Q: A tyrosine sits on a helix in the middle of the site on this target, an anti-sigma factor antagonist from Rhodospirillales. Facing it is a 71-residue minibinder.

The target: MEKRGIQYRLADDGDHLTVALEGRLDFAAERQFQELLADLVVSRKRRVTFDLSGLSHIDSVGLGLLYIAREDLGKVNIALALLRPRETVLRMLELTETTKIFAITR

The starting binder: SEEDEDESESERERRLAAMNIAIALARKNREEGIISEADEEKIEKAAREGYDNGDFREAFKLLIRFVREAQ

Here is the predicted structure of the unmutated complex.
Amino acid sequence: MEKRGIQYRLADDGDHLTVALEGRLDFAAERQFQELLADLVVSRKRRVTFDLSGLSHIDSVGLGLLYIAREDLGKVNIALALLRPRETVLRMLELTETTKIFAITR
Amino acid sequence: SEEDEDESESERERRLAAMNIAIALARKNREEGIISEADEEKIEKAAREGYDNGDFREAFKLLIRFVREAQ
Repeated sequence: MEKRGIQYRLADDGDHLTVALEGRLDFAAERQFQELLADLVVSRKRRVTFDLSGLSHIDSVGLGLLYIAREDLGKVNIALALLRPRETVLRMLELTETTKIFAITR
Repeated sequence: SEEDEDESESERERRLAAMNIAIALARKNREEGIISEADEEKIEKAAREGYDNGDFREAFKLLIRFVREAQ
């Protein structure tokens, strides 16, 4: 039950890397998320999926971080998708119409 | 920016959506008292520039910076 930071686990499937995010994606997670993103950019994957099913919270900073990730990965031809946003996270993505920008899977 | 490809119409729609997201997030944070009106205006300006060049990183970096500085 962390008030700060984000935890993640990686599932590597060759060309596809799934990053399971847990906790909160907000301003406190920024540094750790940016470090993760730097690793993803050089990963040489074709696709990256952020699994949001363990994410309990996202705010404007977290949305901005997802957007920066989309831009950075796109520049190196890595496709980014989001997986299984839940409850308040899903509501935030819907209310901001972020669902129109990302490929989202249930 | 003068290319007439099938994907250019879809890309323009994505740019418009991204710009509107950045503007809406800036407004929400200003309305909640987290960032100032001046900060909101800077994010909005960067978002419109992002629409023109297809790169919204500056707008979202400003949003992140201003919200972090207010915390």

How do they meet?

A: The binder's second and fourth helices lie against the surface around that tyrosine, the target's Tyr67. All the structures and binding effects here are inferred by computation, not observed. Each variant is built on and compared with the working design, the best so far, and every swap is in the binder.

Q: Does p.Arg14Lys favour or disfavour binding?

A: It is predicted to favour binding. Arg14, on the second helix, puts its positive charge near the target's Arg70. Lysine only grazes the target's Arg70, Lys100 and Ile101, and although still positive, it may fit that basic patch with less strain. It enters the working design.

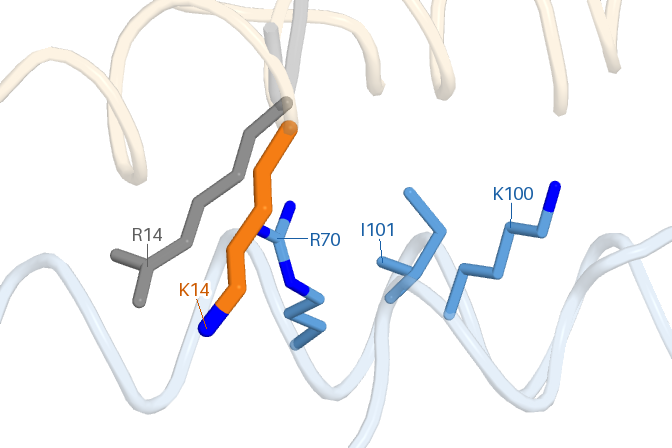
The p.Arg14Lys swap, with the old side chain in gray, the new one in orange and the target's Arg70, Lys100 and Ile101 in blue. These views use one predicted model apiece and draw its polar contacts as dashes; the discussion ignores those that don't recur across predictions.

Q: What is p.Lys14Gln likely to do to binding?

A: It is expected to diminish it. Lysine's light contacts give way to a complex that cannot be modelled reliably, so no contact explains the loss. Glutamine is neutral, which suggests that charge repulsion is not the whole story here. Lys14 stays.

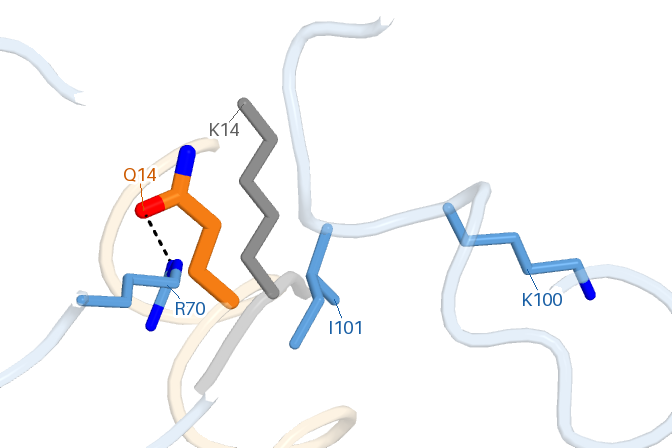
The p.Lys14Gln swap beside the target's Arg70, Lys100 and Ile101.

Q: Does p.Phe60Gln improve complementarity at the interface?

A: No, predicted binding worsens sharply. Phe60, on the fourth helix, covers the target's Gly64, Tyr67 and Ile68. Glycine has no side chain, leaving room for a broad ring between its larger neighbours. With glutamine the binder's placement becomes uncertain, plausibly because a polar amide is a poor cover for that greasy hollow.

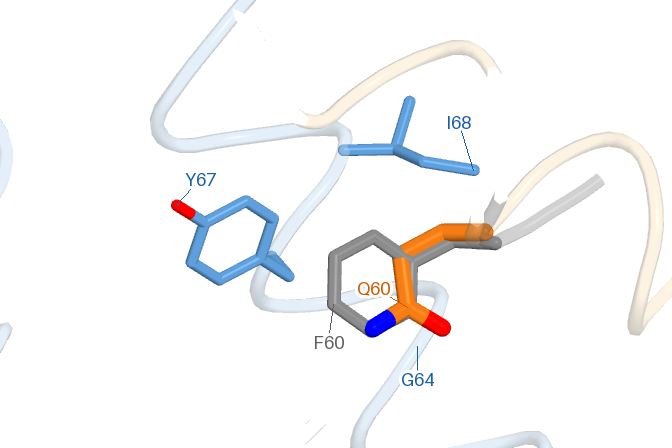
The p.Phe60Gln swap with the target's Gly64, Tyr67 and Ile68.

Q: Would you expect p.Asp55Ser to help the binder engage the target?

A: Yes, it should help a great deal. Asp55, in the loop before the fourth helix, forms a salt bridge with the target's Lys75 but sits near the equally negative Glu71. Serine gives up the bridge and hydrogen-bonds to Glu71, and the binder's Arg57 gains a backbone hydrogen bond to that same residue. Turning repulsion into hydrogen bonding apparently outweighs the lost pairing. Ser55 joins the working design.

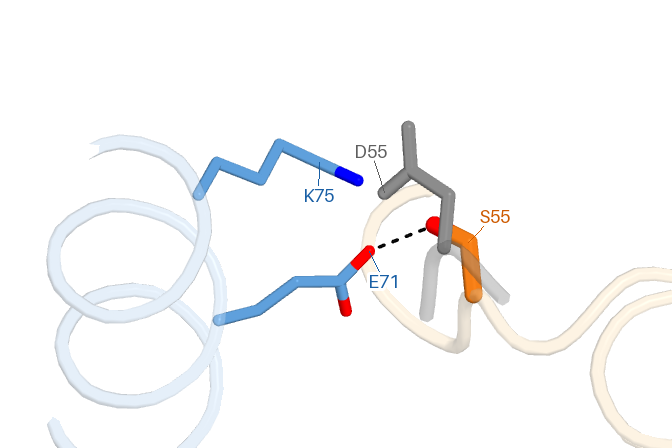
The p.Asp55Ser swap near the target's Glu71 and Lys75.

Q: Before I order p.Ala17Glu/p.Arg57Ser, does it hurt binding?

A: Yes, predicted binding suffers. Ala17, on the second helix, rests against the target's Ile101, whereas glutamate only brushes Ile101 and Lys100. Arg57 leans on the target's Ile68 and forms a salt bridge with Asp72. Serine loses both, though it keeps the backbone bond to Glu71 and adds its own hydrogen bond there. Either swap could be responsible, and neither is kept.

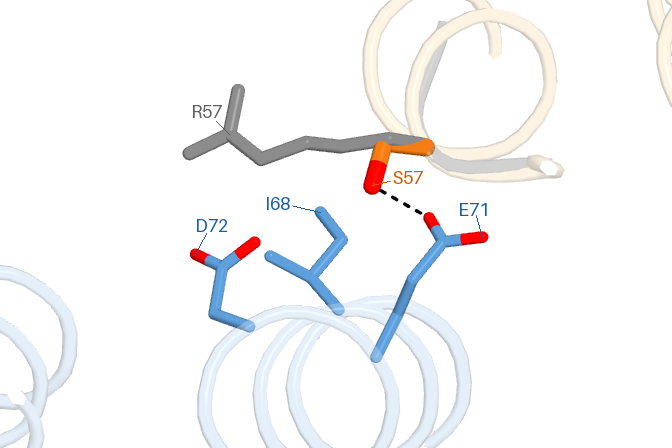
The p.Arg57Ser swap with the target's Ile68, Glu71 and Asp72.

Q: Is the binder improved by p.Leu63Asn/p.Ile64Leu?

A: It appears not; predicted binding is much worse. On the fourth helix, Leu63 touches the target's Ser60, and Ile64 nestles among its Glu30, Val61, Gly64 and Leu65. The variant has no dependable docked position to inspect. Added polarity at 63 or altered branching at 64 could spoil a close fit, but the two cannot be separated.

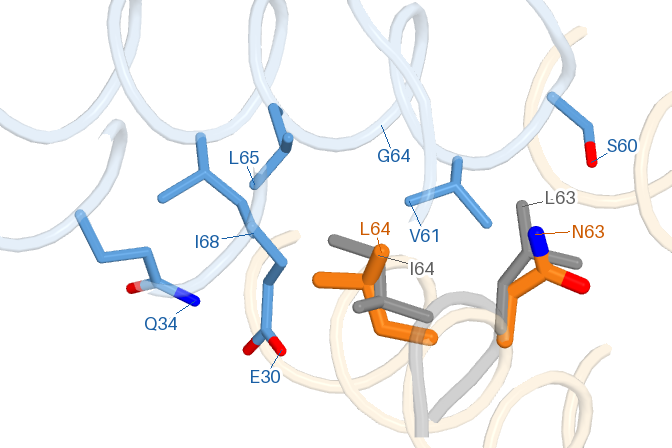
The p.Leu63Asn/p.Ile64Leu swaps facing target residues including Glu30, Ser60, Val61, Gly64 and Leu65.

Q: Which way does p.Ser55Thr/p.Phe60Leu move binding?

A: It strongly disfavours binding in the prediction. Threonine keeps serine's hydrogen bond to the target's Glu71, and leucine reaches the same Gly64, Tyr67 and Ile68 as phenylalanine. However, the binder's Arg57 loses touch with the target's Ile68, and its Ile64 with Gly64. The smaller leucine or the extra methyl at 55 may shift how the helix sits.

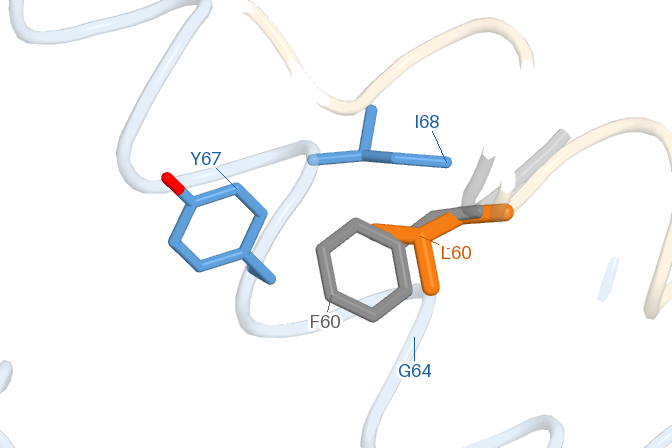
The p.Phe60Leu swap over the target's Gly64, Tyr67 and Ile68.

Q: What is the likely effect of p.Phe60Met/p.Leu63Asn?

A: It is predicted to weaken binding greatly. Methionine retains the ring's partners, the target's Gly64, Tyr67 and Ile68, while asparagine replaces leucine's nonpolar contact with Ser60 by a hydrogen bond. Both swaps shed hydrophobic bulk, for which that bond may be poor compensation. Both variants containing Asn63 fare very badly, though neither tests it alone.

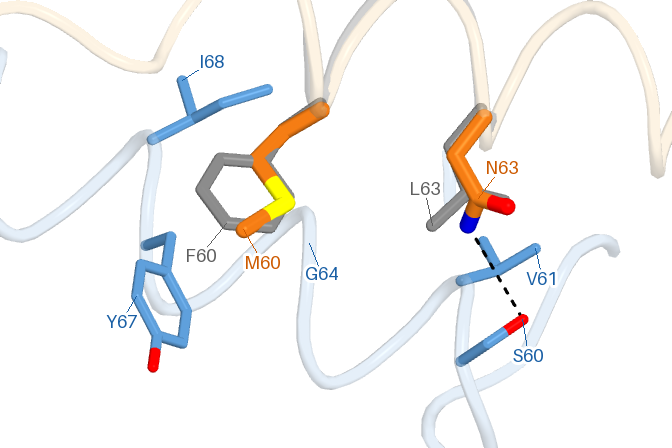
The p.Phe60Met/p.Leu63Asn swaps with the target's Ser60, Val61, Gly64, Tyr67 and Ile68.

Q: Does p.Phe60Met/p.Gln71Tyr make the surfaces more complementary?

A: No, modelled binding worsens. Methionine again takes over the contacts of Phe60. At the binder's C-terminus, Gln71 lies against the target's Phe27, but tyrosine finds no lasting contact, so no aromatic pairing emerges. The cost could come from either position.

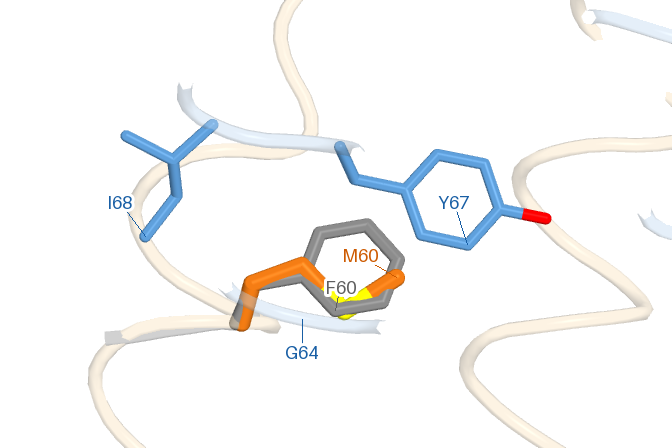
The p.Phe60Met swap against the target's Gly64, Tyr67 and Ile68.

Q: Should p.Ile21His help engagement?

A: No, it should hinder engagement severely. Ile21, on the second helix, bridges the target's Tyr67 and Ile101. Histidine keeps Ile101 but trades Tyr67 for Thr96. The binder's Ala18 and Phe56 now touch Tyr67, yet that does not rescue it. A branched hydrocarbon seems to suit this space better than a flat, polar ring.

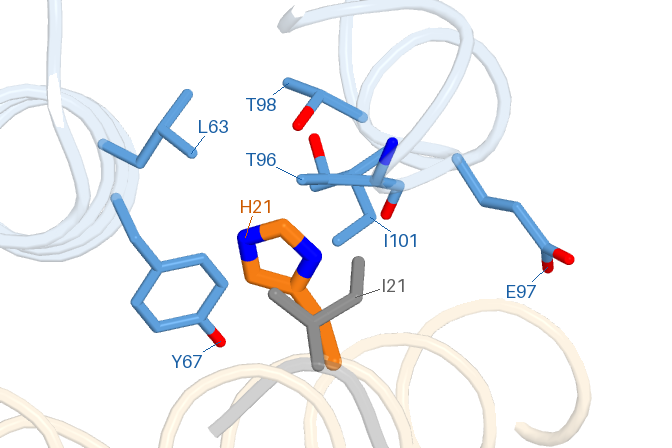
The p.Ile21His swap among target residues including Tyr67, Thr96 and Ile101.

Q: If p.Arg68Phe goes on my order sheet, does binding suffer?

A: Yes, it is expected to. Arg68, late in the fourth helix, forms a salt bridge with the target's Glu30. Phenylalanine abandons it and settles against the target's Phe27. At this edge of the site, the charge pair appears to be worth more than the aromatic contact.

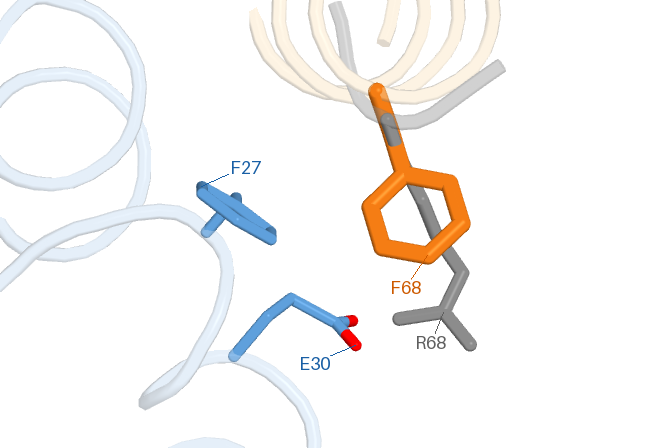
The p.Arg68Phe swap beside the target's Phe27 and Glu30.

Q: Is p.Lys14Tyr/p.Phe60Met an improvement?

A: It appears not; computed binding worsens. In the current working design, Lys14 touches the target's Ile101 and lies near the like-charged Arg70. Tyrosine keeps Ile101 and both rests on and hydrogen-bonds to Arg70, while the binder's Ala18 gains contact with Tyr67. Methionine keeps the usual partners at 60, so the contacts do not explain the decline. Every variant with Met60 falls behind, which casts suspicion on it without isolating it.

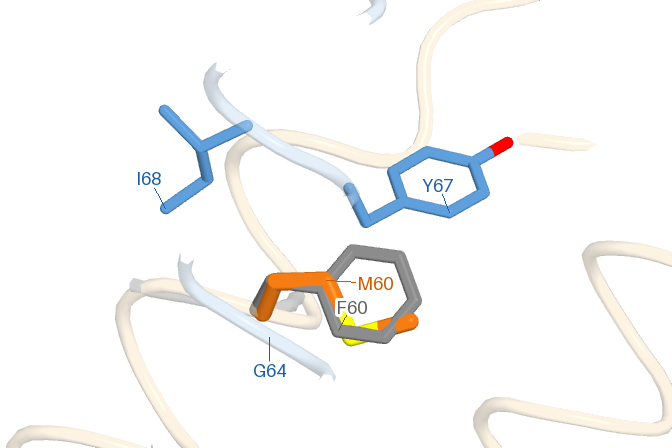
The p.Phe60Met swap alongside the target's Gly64, Tyr67 and Ile68.

Q: Does p.Phe56Leu/p.Phe60Leu work for or against binding?

A: Against it, by prediction. Position 56, at the start of the fourth helix, hydrogen-bonds to the target's Glu71 through its backbone, and leucine preserves that. Leu60 still reaches the target's Tyr67 and Ile68 but no longer Gly64, and the binder's Arg57 loses its backbone bond to Glu71. Shrinking these side chains may loosen the helix's seating, though their shares are unknown.

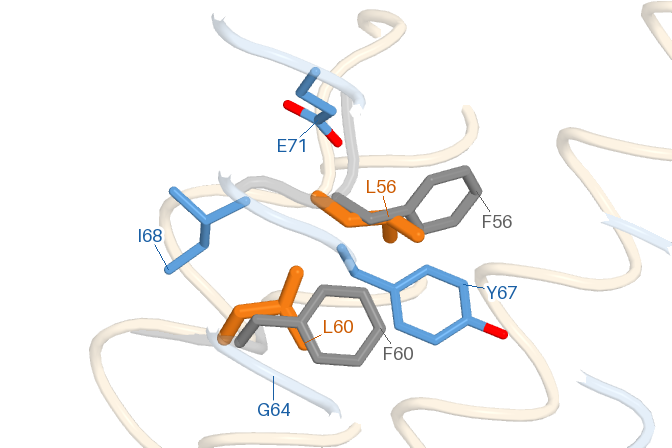
The p.Phe56Leu/p.Phe60Leu swaps with the target's Gly64, Tyr67, Ile68 and Glu71.

Q: What is p.Leu25Gln likely to do?

A: Likely next to nothing. Leu25, on the second helix, touches the target's Leu63. Glutamine keeps that contact and also reaches the target's Ser60 with a hydrogen bond. The polar gain may roughly offset the lost hydrophobicity. The working design keeps leucine.

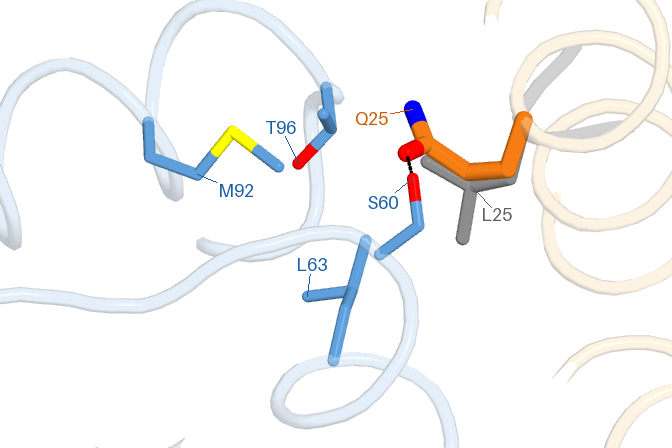
The p.Leu25Gln swap near the target's Ser60, Leu63, Met92 and Thr96.

Q: Does p.Ile64Tyr give a better fit to the target?

A: No, predicted binding drops steeply. Isoleucine contacts the target's Glu30, Val61, Gly64 and Leu65. Tyrosine keeps Glu30 and Val61 and hydrogen-bonds to the glutamate, but loses Gly64 and Leu65, and the salt bridge from the binder's Arg68 to Glu30 disappears. The ring is probably too long to sit where isoleucine does.

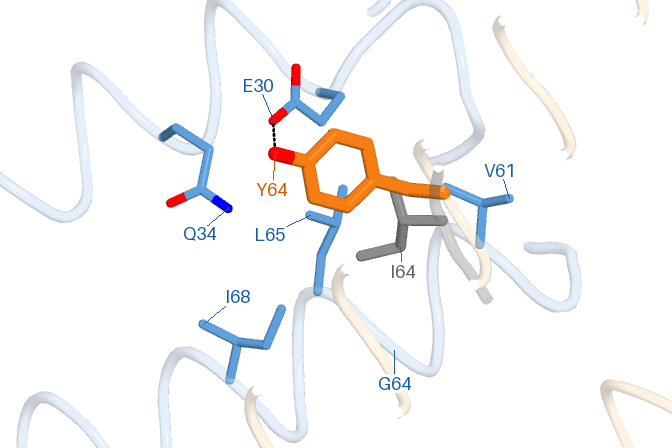
The p.Ile64Tyr swap amid target residues including Glu30, Val61, Gly64 and Leu65.

Q: Would you expect p.Ser10Glu/p.Ala17Leu to aid engagement?

A: Yes, it should help. Position 10, on the second helix, makes no persistent target contact with either residue. At 17, alanine reaches only the target's Ile101, while leucine also meets Glu97 and Lys100, perhaps along the hydrocarbon parts of their side chains. That makes leucine the likelier contributor, although it is not tested alone. Both swaps enter the working design.

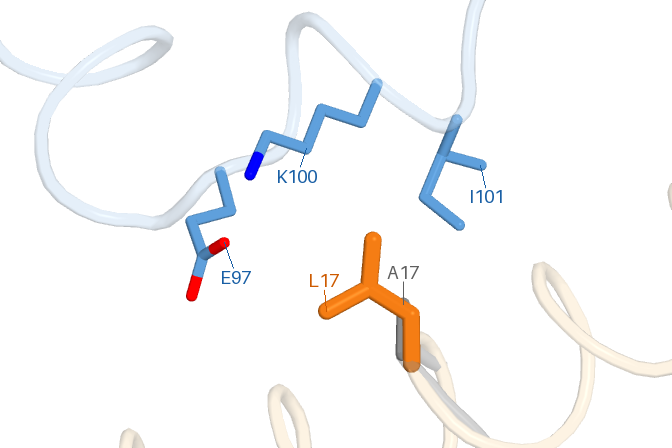
The p.Ala17Leu swap with the target's Glu97, Lys100 and Ile101.

Q: Before I order p.Glu3Val, does it harm binding?

A: No, it is predicted to be essentially neutral. Position 3 is on the first helix, away from the interface, and neither side chain holds a contact with the target. Glu3 stays.

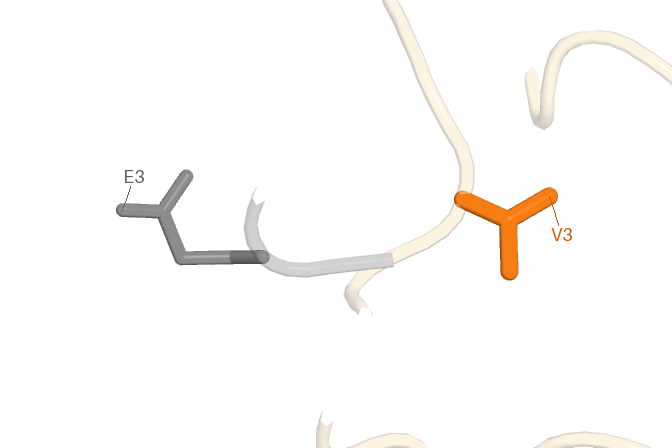
The p.Glu3Val swap, with the old binder laid onto the new pose and no target residue close enough to draw.

Q: Is the binder better with p.Ile21Arg/p.Val67Phe?

A: It appears not; modelled binding is far worse. Arginine keeps the target's Tyr67, touches Thr96 and hydrogen-bonds to its backbone, and forms a salt bridge with Glu97. But it loses Ile101, as does the binder's Lys14. On the fourth helix, phenylalanine adds the target's Phe27 to valine's contact with Val61. The new contacts may come at the price of a snug fit, as with His21, but either swap could be to blame.

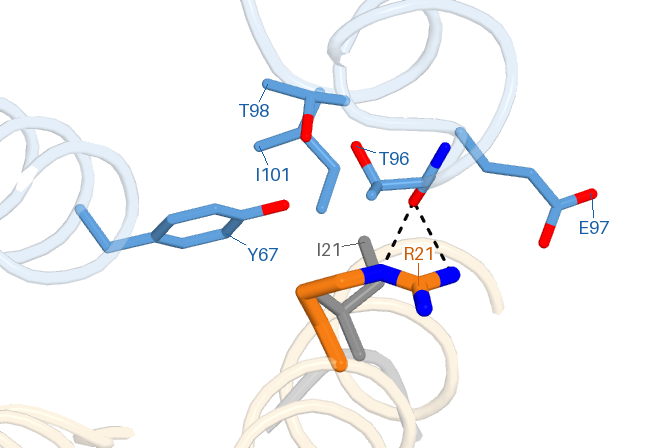
The p.Ile21Arg swap near target residues including Tyr67, Thr96, Glu97 and Ile101.

Q: Which design comes out on top?

A: The one carrying p.Ser10Glu/p.Arg14Lys/p.Ala17Leu/p.Asp55Ser. It is predicted to bind far better than the start, and its interface is modelled with confidence.

Its sequence is: SEEDEDESEEEREKRLLAMNIAIALARKNREEGIISEADEEKIEKAAREGYDNGSFREAFKLLIRFVREAQ

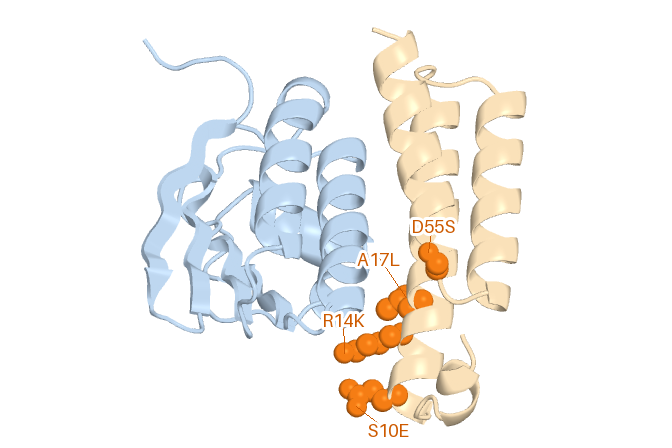
The whole final complex, with the target in pale blue, the binder in pale orange and the side chains that differ from the start as orange spheres.

Q: So what does this target want from a binder?

A: The predictions favour a closely fitted hydrophobic centre. That means phenylalanine at binder position 60 over the target's Gly64, Tyr67 and Ile68, isoleucine at 64 beside Val61 and Leu65, and isoleucine at 21 between Tyr67 and Ile101. Leu17, Leu63 and Val67 also feature in the best design, though the evidence for each comes from paired swaps.

Around that centre, they favour a small, neutral hydrogen-bond donor at 55 for the target's Glu71, arginine at 68 for Glu30 and, less certainly, arginine at 57 for Asp72. Lysine is preferred to arginine or glutamine at 14, while position 25 accepts leucine or glutamine.

They argue against an acid facing Glu71, polar replacements at 21 or 60, and a bulky ring at 64. They also discourage giving up a close hydrophobic fit for an extra hydrogen bond.